Exploring a nanobody interface with primosomal replication protein N

The target is primosomal replication protein N from Motilimonas: MTENCLLLTGELINAPKLSKSPAGVVHCKFKLKHESRQTEAKYTRQCFCIMPVVVTGDIASQITEQIDKGSNIKVSGFLTSHKTQSGHGELVLHAQYIEKLF

The starting binder is a nanobody (VHH): QVQLVESGGGLVQAGGSLRLSCAVSGRTISLAAIGWFRQAPGKEREFVATIRWGASTTLYADSVKGRFTISRDTAKNMVFLQMNSLKIEDTALYYCAVDVGYRAILSTRPEDYNYWGQGTQVTVSS

Computed backbone of the complex, before any changes:
């Protein structure tokens, strides 16, 4: 059982930030705000979340040039936990697909 | 709303060369990948090569590695396929297609490409 995929649409709430790990791997990080209405057990549920997203590798710098705060995008990728300073996990979406929406 | 127009197909002898062109117009393709697929009579559409528009990263089908080269000219909104050492089995209708989003791994699947051209015929004779 190896499936791990999240598909989410939303709006960037901050400008993408570019950084490098000590090993020299480039990362682009931003947060994606999602709002929707979903059907759950025959009821309508208002959904809201802010998802941390990371783009890793050579393409990260180009992503920072192509999207900005306020951009609406569709993202898919895999979820994993990154430990915070408090030691608790924070879910982060590792992007494998990004499409601009208008 | 992306339009793709292929050109450069024709009849060529085995061992020869052709260069295919794909003119891309319409909405921005900055995150996109643009690829070539081909379809011989009675066969399914087959991946040939693809290139990231923004980064020049390429991927080739094993059957064409070393013989075909995909390239792009961002100023002219053009993608090219240089086809060398052509073989009879390269005979097919060649399509240009665009995958409008960024993918971490370039896709070889036709269903991941959103817009398609009409195709240009390549015929390789003995």
């Amino acid at each position: 059982m190896t499936e791990n995929c999240l598909l989410l649409t939303g709006e960037l709430i901050n400008a993408p930030k570019l950084s490098k790990s000590p090993a020299g791997v480039v990362h682009c990080k931003f947060k994606l705000k999602h709002e929707s209405r979903q059907t759950e057990a025959k009821y309508t549920r208002q959904c809201f979340c802010i998802m941390p997203v990371v783009v890793t590798g050579d393409i990260a710098s180009q992503i920072t040039e192509q999207i900005d705060k306020g951009s609406n995008i569709k993202v898919s990728g895999f979820l994993t936990s990154h430990k915070t300073q408090s030691g608790h996990g924070e879910l982060v979406l590792h992007a494998q697909y990004i499409e601009k929406l208008f | 709303q992306v339009q793709l127009v292929e050109s450069g197909g024709g009849l060529v002898q085995a061992g020869g060369s052709l260069r295919l062109s794909c003119a891309v117009s319409g909405r921005t393709i900055s995150l996109a990948a643009i690829g070539w697929f081909r379809q011989a009579p009675g066969k399914e559409r087959e991946f040939v090569a693809t290139i990231r528009w923004g980064a020049s990263t390429t991927l080739y089908a094993d059957s064409v590695k070393g013989r075909f080269t995909i390239s792009r000219d961002t100023a002219k909104n053009m993608v090219f396929l240089q086809m060398n050492s052509l073989k009879i089995e390269d005979t097919a209708l060649y399509y240009c297609a665009v995958d409008v989003g960024y993918r971490a791994i370039l896709s070889t699947r036709p269903e991941d490409y959103n817009y398609w051209g009409q195709g240009t015929q390549v015929t390789v004779s003995s």

Every structure and outcome here reflects a computed picture of the interface, and none comes from an experiment. Residues are numbered sequentially along each chain, not by an antibody scheme.

The nanobody starts with its CDR3 loop along a target strand. Its Tyr102 and Ala104 form backbone-to-backbone hydrogen bonds with target Ile98 and Gln96, respectively, and the tyrosine lies against target Ile59, Ile63 and Ile98. Binder Val100 and Arg103 meet the same strand, while CDR1 and CDR2 reach the target's helical residues Gln66 and Gln62. Each variant is made from the running best and compared with it, and all replacements are in the binder.

What happens with A104P, at the CDR3 alanine that rests against target Gln96 and bonds to its backbone?

Result: Predicted affinity decreases, and the starting design stays. The variant cannot be placed reliably on the target. Proline lacks an amide hydrogen and restricts the backbone, so it probably disrupts the pairing with the strand.

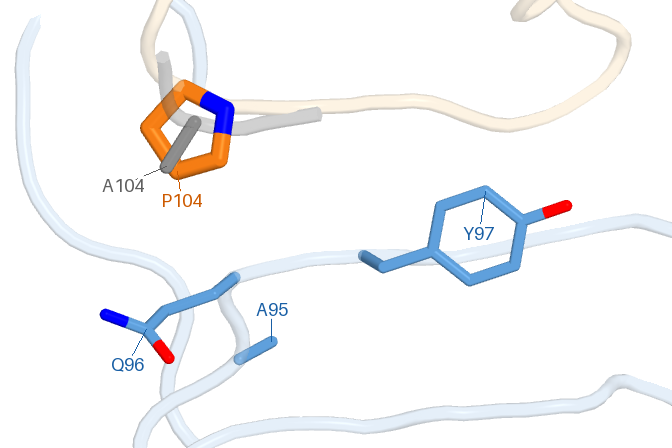
A104P is shown with the old side chain in gray, the new one in orange, and target Ala95, Gln96 and Tyr97 in blue. Throughout, dashed lines are the polar contacts of just the one model drawn; the text counts only contacts that most of the models share.

How does D99M fare, given that this CDR3 aspartate only grazes target Tyr97?

Result: The variant is predicted to bind worse and is set aside. Methionine finds no lasting contact with the target. The contacts explain little here, though the aspartate may help shape the loop.

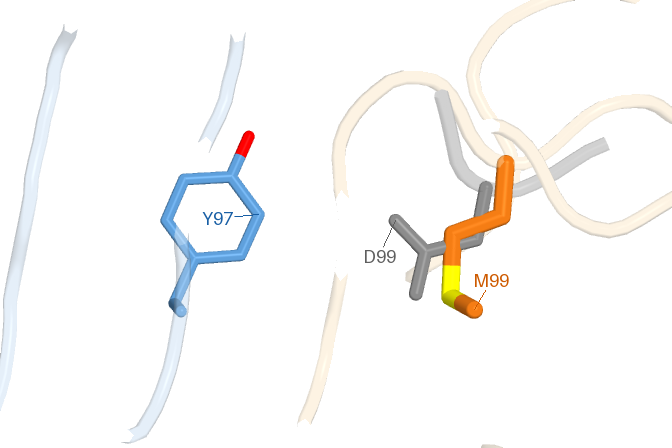
D99M appears beside target Tyr97.

What does A55K do in CDR2, where the alanine lightly brushes target Gln62?

Result: Predicted affinity is about the same, so alanine stays. The lysine forms a hydrogen bond to the backbone of target Asp58, but the cost of restraining a flexible, well-hydrated side chain may offset it.

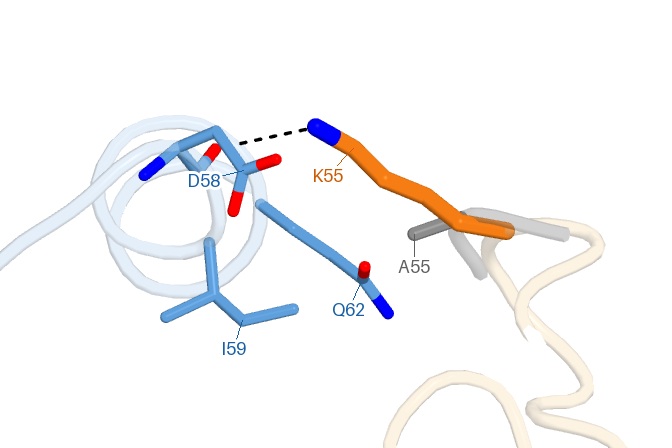
A55K is drawn with target Asp58, Ile59 and Gln62.

What if Y102M and R103I together replace the CDR3 tyrosine lying on the target's isoleucines and the arginine lying against target Tyr97?

Result: The pair is expected to hurt greatly and is dropped. No dependable binding arrangement emerges. Losing both the ring and the arginine plausibly weakens the loop's hold on the strand, but their effects cannot be separated here.

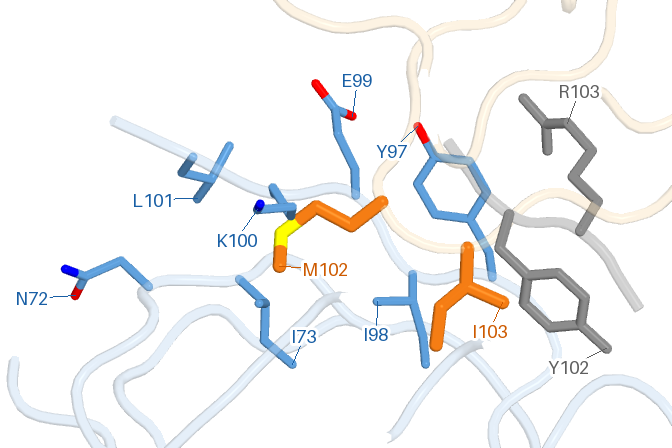
Y102M and R103I are laid onto the earlier design's pose, near target Tyr97, Ile98 and Glu99.

How does R103K, which keeps the positive charge, compare with the arginine resting on target Tyr97?

Result: This variant is expected to be a much weaker binder, so arginine remains. Its position on the target is uncertain. Charge alone seems insufficient, and arginine's flat guanidinium group may suit the aromatic ring better than lysine's amine does.

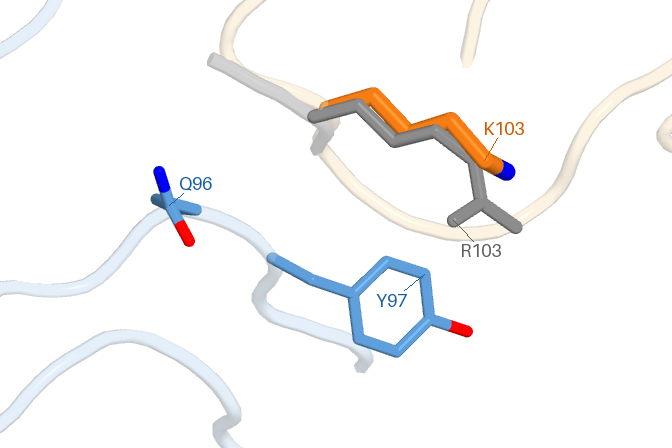
R103K is seen next to target Gln96 and Tyr97.

What follows from G101K with Y102N, where the CDR3 glycine skims target Tyr97, Ile98 and Glu99 and the tyrosine covers the isoleucine patch?

Result: Predicted affinity decreases sharply, and neither replacement is kept. The nanobody finds no convincing placement. A small, polar asparagine is probably a poor cover for hydrophobic side chains, although the lysine may also contribute.

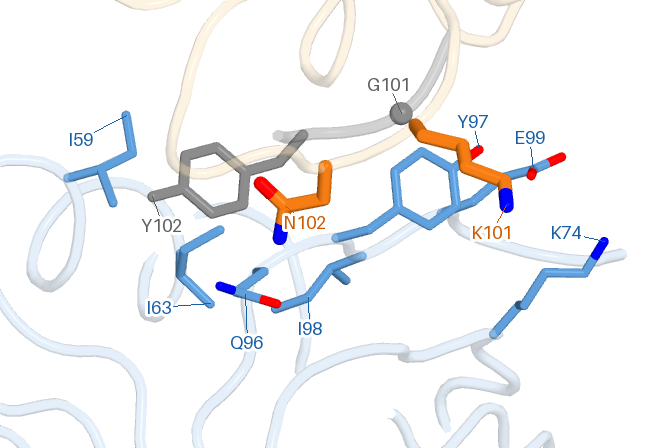
G101K and Y102N are overlaid on the earlier design's pose, with target Ile59, Ile63, Tyr97 and Ile98.

What is the effect of V100T, at the CDR3 valine that sits against target Glu99?

Result: It is predicted to diminish binding, and valine stays. Threonine makes only faint contact with the glutamate. The two side chains are similar in shape, so exchanging a methyl for a hydroxyl may cost useful nonpolar packing.

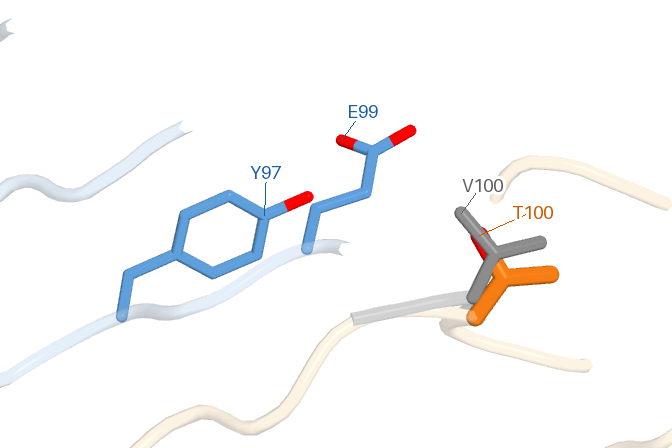
V100T is pictured with target Tyr97 and Glu99.

What about L31P with A104T, where the CDR1 leucine contacts target Gln66 and Lys100 and the CDR3 alanine pairs with target Gln96?

Result: The variant is predicted to bind better and becomes the running best. The nanobody shifts. Its Thr104 keeps the alanine's contacts and also reaches target Ile59, while Pro31 has no persistent partner. Binder Ser30 stops packing against target Gln66.

Elsewhere, the backbone of binder Ala32 gains a hydrogen bond to target Gln62, binder Thr57 gains one to target Asp58, and binder Tyr102 now meets target Gln62. Broader engagement of the helical surface may explain the gain, but neither replacement can be credited alone.

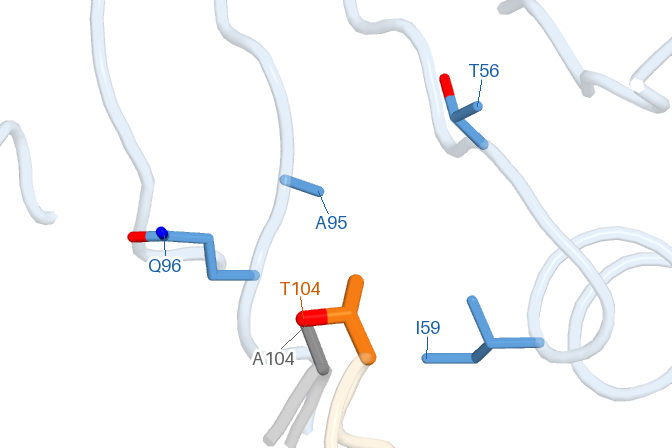
A104T is shown among target Thr56, Ile59, Ala95 and Gln96.

How do T28M and G54D fare, when the CDR1 threonine just reaches target Phe102 and the CDR2 glycine grazes target Gln62?

Result: Together they are expected to hurt badly, and both are discarded. The modelled complex is unreliable. Aspartate might strain the CDR2 turn or be repelled by target Asp58, but the methionine's share is unknown.

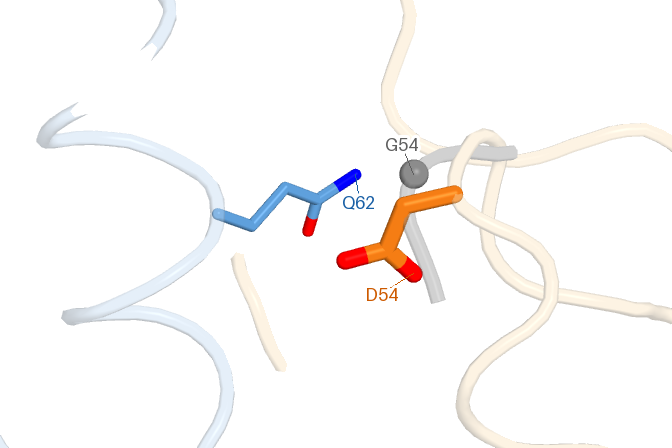
G54D is laid onto the earlier design's pose beside target Gln62.

What comes of I29L with R52K, where the CDR1 isoleucine has no regular target contact and the CDR2 arginine forms a salt bridge with target Asp58?

Result: The variant is predicted to bind far worse and is not kept. It has no well-defined position on the target. Lysine may fail to match arginine's reach and hydrogen bonding, or leucine may disturb CDR1 from within.

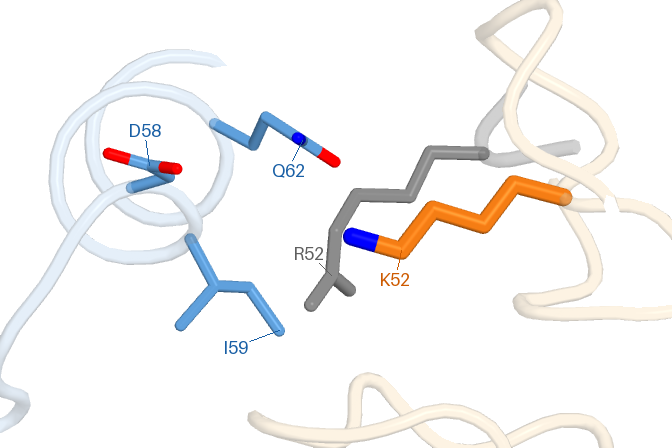
R52K appears with target Asp58, Ile59 and Gln62.

What does G101N do at the CDR3 glycine, which now makes only light contact with target Tyr97 and Ile98?

Result: Predicted affinity increases, making this the running best. The asparagine hydrogen-bonds to target Tyr97 and lies against both it and Glu99. Binder Arg52 gains contact with target Ile59, and the backbone of binder Trp53 bonds to target Gln62, while binder Val100 loses its packing against target Glu99. A short polar side chain seems to fit the space that glycine leaves open.

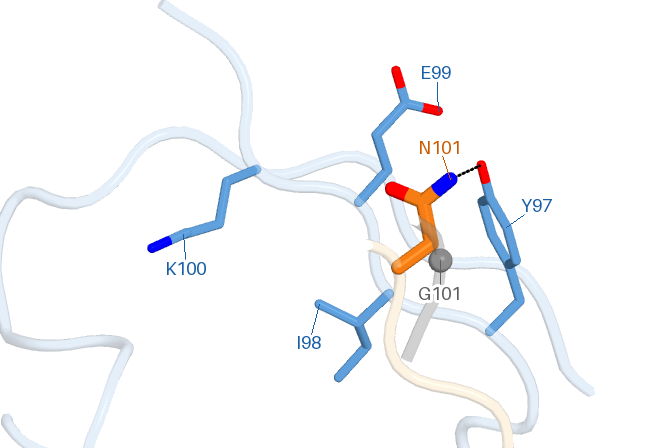
G101N is drawn alongside target Tyr97, Ile98, Glu99 and Lys100.

What if S30Y and R103W replace the CDR1 serine that hydrogen-bonds to target Gln66 and the CDR3 arginine beside target Tyr97?

Result: A much weaker binder is expected, and the running best stands. The nanobody sits differently, with its Tyr30 taking over the isoleucine patch and the backbone bond to target Ile98, and its Trp103 only brushing target Glu3. The new tyrosine may compete for the site of binder Tyr102, or losing the arginine may dislodge CDR3.

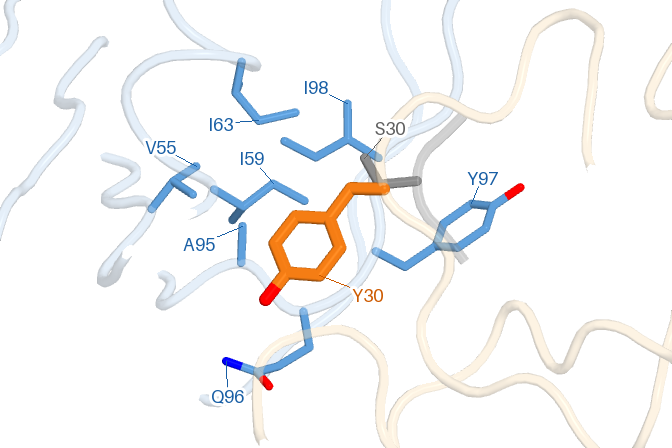
S30Y is shown with the old binder laid onto the new pose, near target Val55, Ile59, Ile63 and Ile98.

What happens with I105E, at a CDR3 isoleucine that has no consistent contact with the target?

Result: This replacement is predicted to boost binding and joins the running best. Glutamate has no consistent partner either, so the contacts do not explain the gain. A charged side chain may simply suit this spot if it faces water.

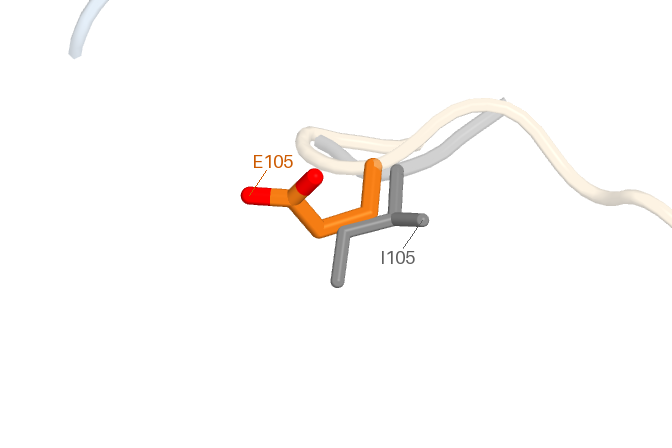
I105E is shown with no target residue close enough to draw.

How does A55G fare, now that this CDR2 alanine rests against target Asp58?

Result: Predicted binding is essentially unchanged, and alanine is retained. Glycine gives up the contact. Together with the earlier lysine variant, this suggests that the side chain here contributes little.

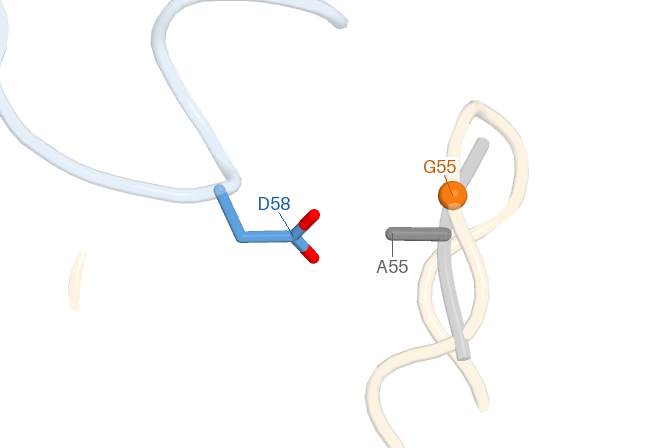
A55G is pictured beside target Asp58.

What does Y102F do by removing the hydroxyl from the CDR3 tyrosine, which now contacts target Ile59, Gln62, Ile63, Gln66, Ile98 and Lys100?

Result: The variant is predicted to bind about equally well, so tyrosine stays. Phenylalanine preserves those contacts and the backbone bond to target Ile98, and also touches target Ile67. The aromatic ring, more than the hydroxyl, appears to be what matters.

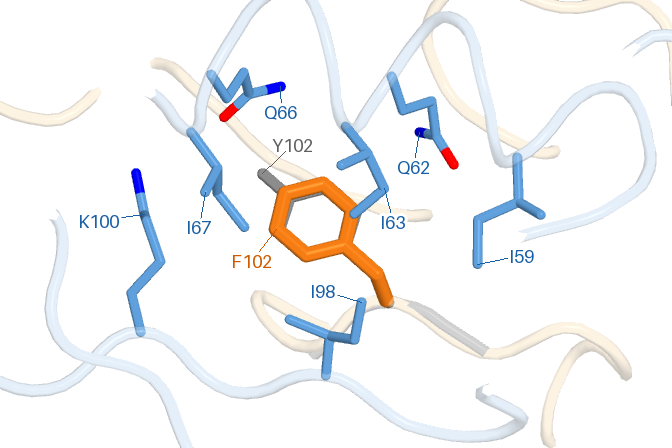
Y102F is seen among target Ile59, Gln62, Ile63, Gln66, Ile67, Ile98 and Lys100.

What about P31A with G54S, where the CDR1 proline skims target Gln62 and the CDR2 glycine now has no stable target contact?

Result: Predicted affinity decreases steeply, and the pair is dropped. Ala31 still skims the glutamine, while Ser54 presses against it and forms a hydrogen bond. However, binder Arg52 loses its own bond to that residue, and binder Tyr102 loses its packing against target Ile98. The new bond may displace more valuable contacts, though the loss of proline's stiffness could matter too.

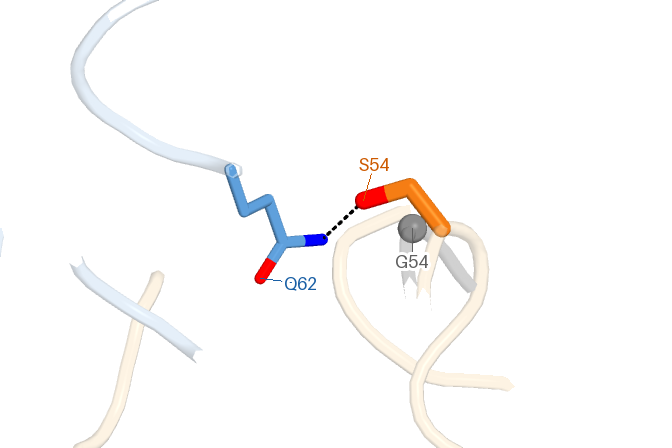
G54S appears next to target Gln62.

What follows from S30N with N101K, where the CDR1 serine hydrogen-bonds to target Gln66 and the CDR3 asparagine to target Tyr97?

Result: The pair is predicted to diminish binding greatly and is not carried forward. Binder Asn30 keeps the bond to the glutamine. Binder Lys101 lies against target Tyr97 and Glu99 but lacks the hydrogen bond, a plausible cause that this double replacement cannot establish.

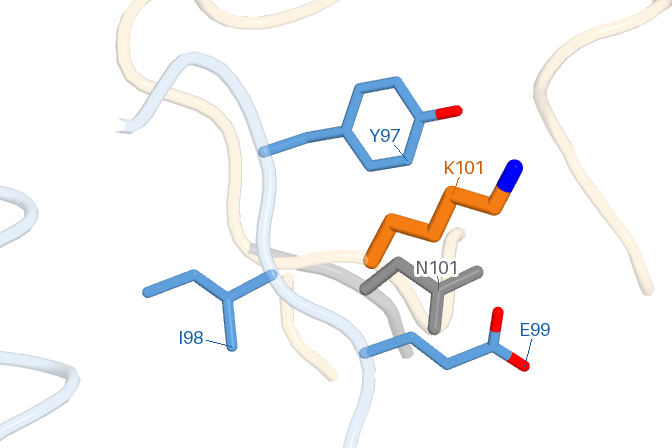
N101K is drawn with target Tyr97, Ile98 and Glu99.

What is the effect of Y102D, at the CDR3 tyrosine that spans the target's isoleucine patch and pairs with the backbone of target Ile98?

Result: It is expected to hurt severely, and tyrosine remains. No trustworthy placement is found. Aspartate would put a charge against hydrophobic side chains and leave much of the ring's space empty, which probably explains the contrast with phenylalanine.

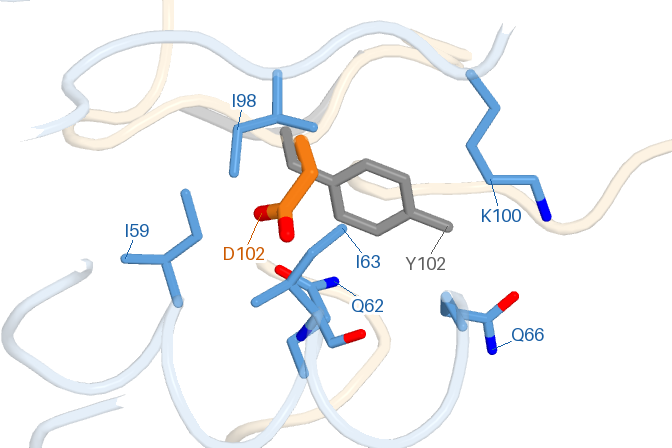
Y102D is laid onto the earlier design's pose among target Ile59, Gln62, Ile63, Gln66, Ile98 and Lys100.

How does N101Y fare, at the CDR3 asparagine that hydrogen-bonds to target Tyr97 and also touches target Glu99?

Result: The variant is predicted to bind much worse, so asparagine stays. Like lysine, tyrosine contacts both target residues without making the hydrogen bond. Compact size and a well-placed polar group seem to count for more here than bulk.

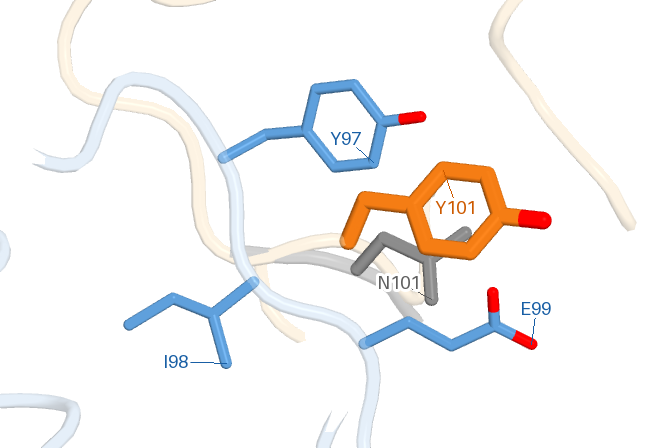
N101Y is shown beside target Tyr97, Ile98 and Glu99.

The best design overall carries L31P, G101N, A104T and I105E. Its interface is modelled with confidence, and it is expected to be a far stronger binder than the starting nanobody.

Its sequence is: QVQLVESGGGLVQAGGSLRLSCAVSGRTISPAAIGWFRQAPGKEREFVATIRWGASTTLYADSVKGRFTISRDTAKNMVFLQMNSLKIEDTALYYCAVDVNYRTELSTRPEDYNYWGQGTQVTVSS

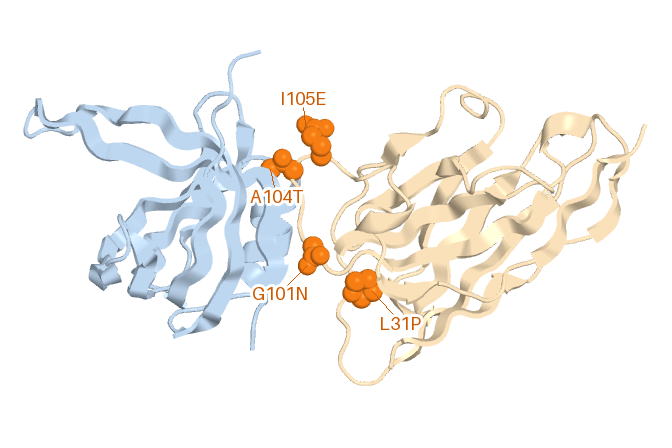
The whole final complex is shown with the target in pale blue, the binder in pale orange, and the side chains that differ from the start as orange spheres.

What does this target want from a binder? The predictions favor a CDR3 whose backbone pairs with target Ile98 and Gln96 through binder positions 102 and 104. They favor an aromatic ring at 102, either tyrosine or phenylalanine, over target Ile59, Ile63 and Ile98, flanked by Asn101 and Arg103 to engage target Tyr97. In the binder, valine is preferred to threonine at 100, Thr104 and Pro31 are supported as a pair, and Glu105 is favored without a steady contact. On the helical surface, the favored design sets binder Arg52 against target Asp58, Ile59 and Gln62, supported by hydrogen bonds from binder Ser30, Thr57 and the Ala32 backbone. Binder position 55 tolerates glycine, alanine or lysine.

The predictions argue against giving the binder methionine at 99, tyrosine at 101, aspartate at 102, proline at 104, or even the conservative lysine at 103. They also suggest caution in replacing its Arg52 or Gly54, although that evidence comes only from paired replacements.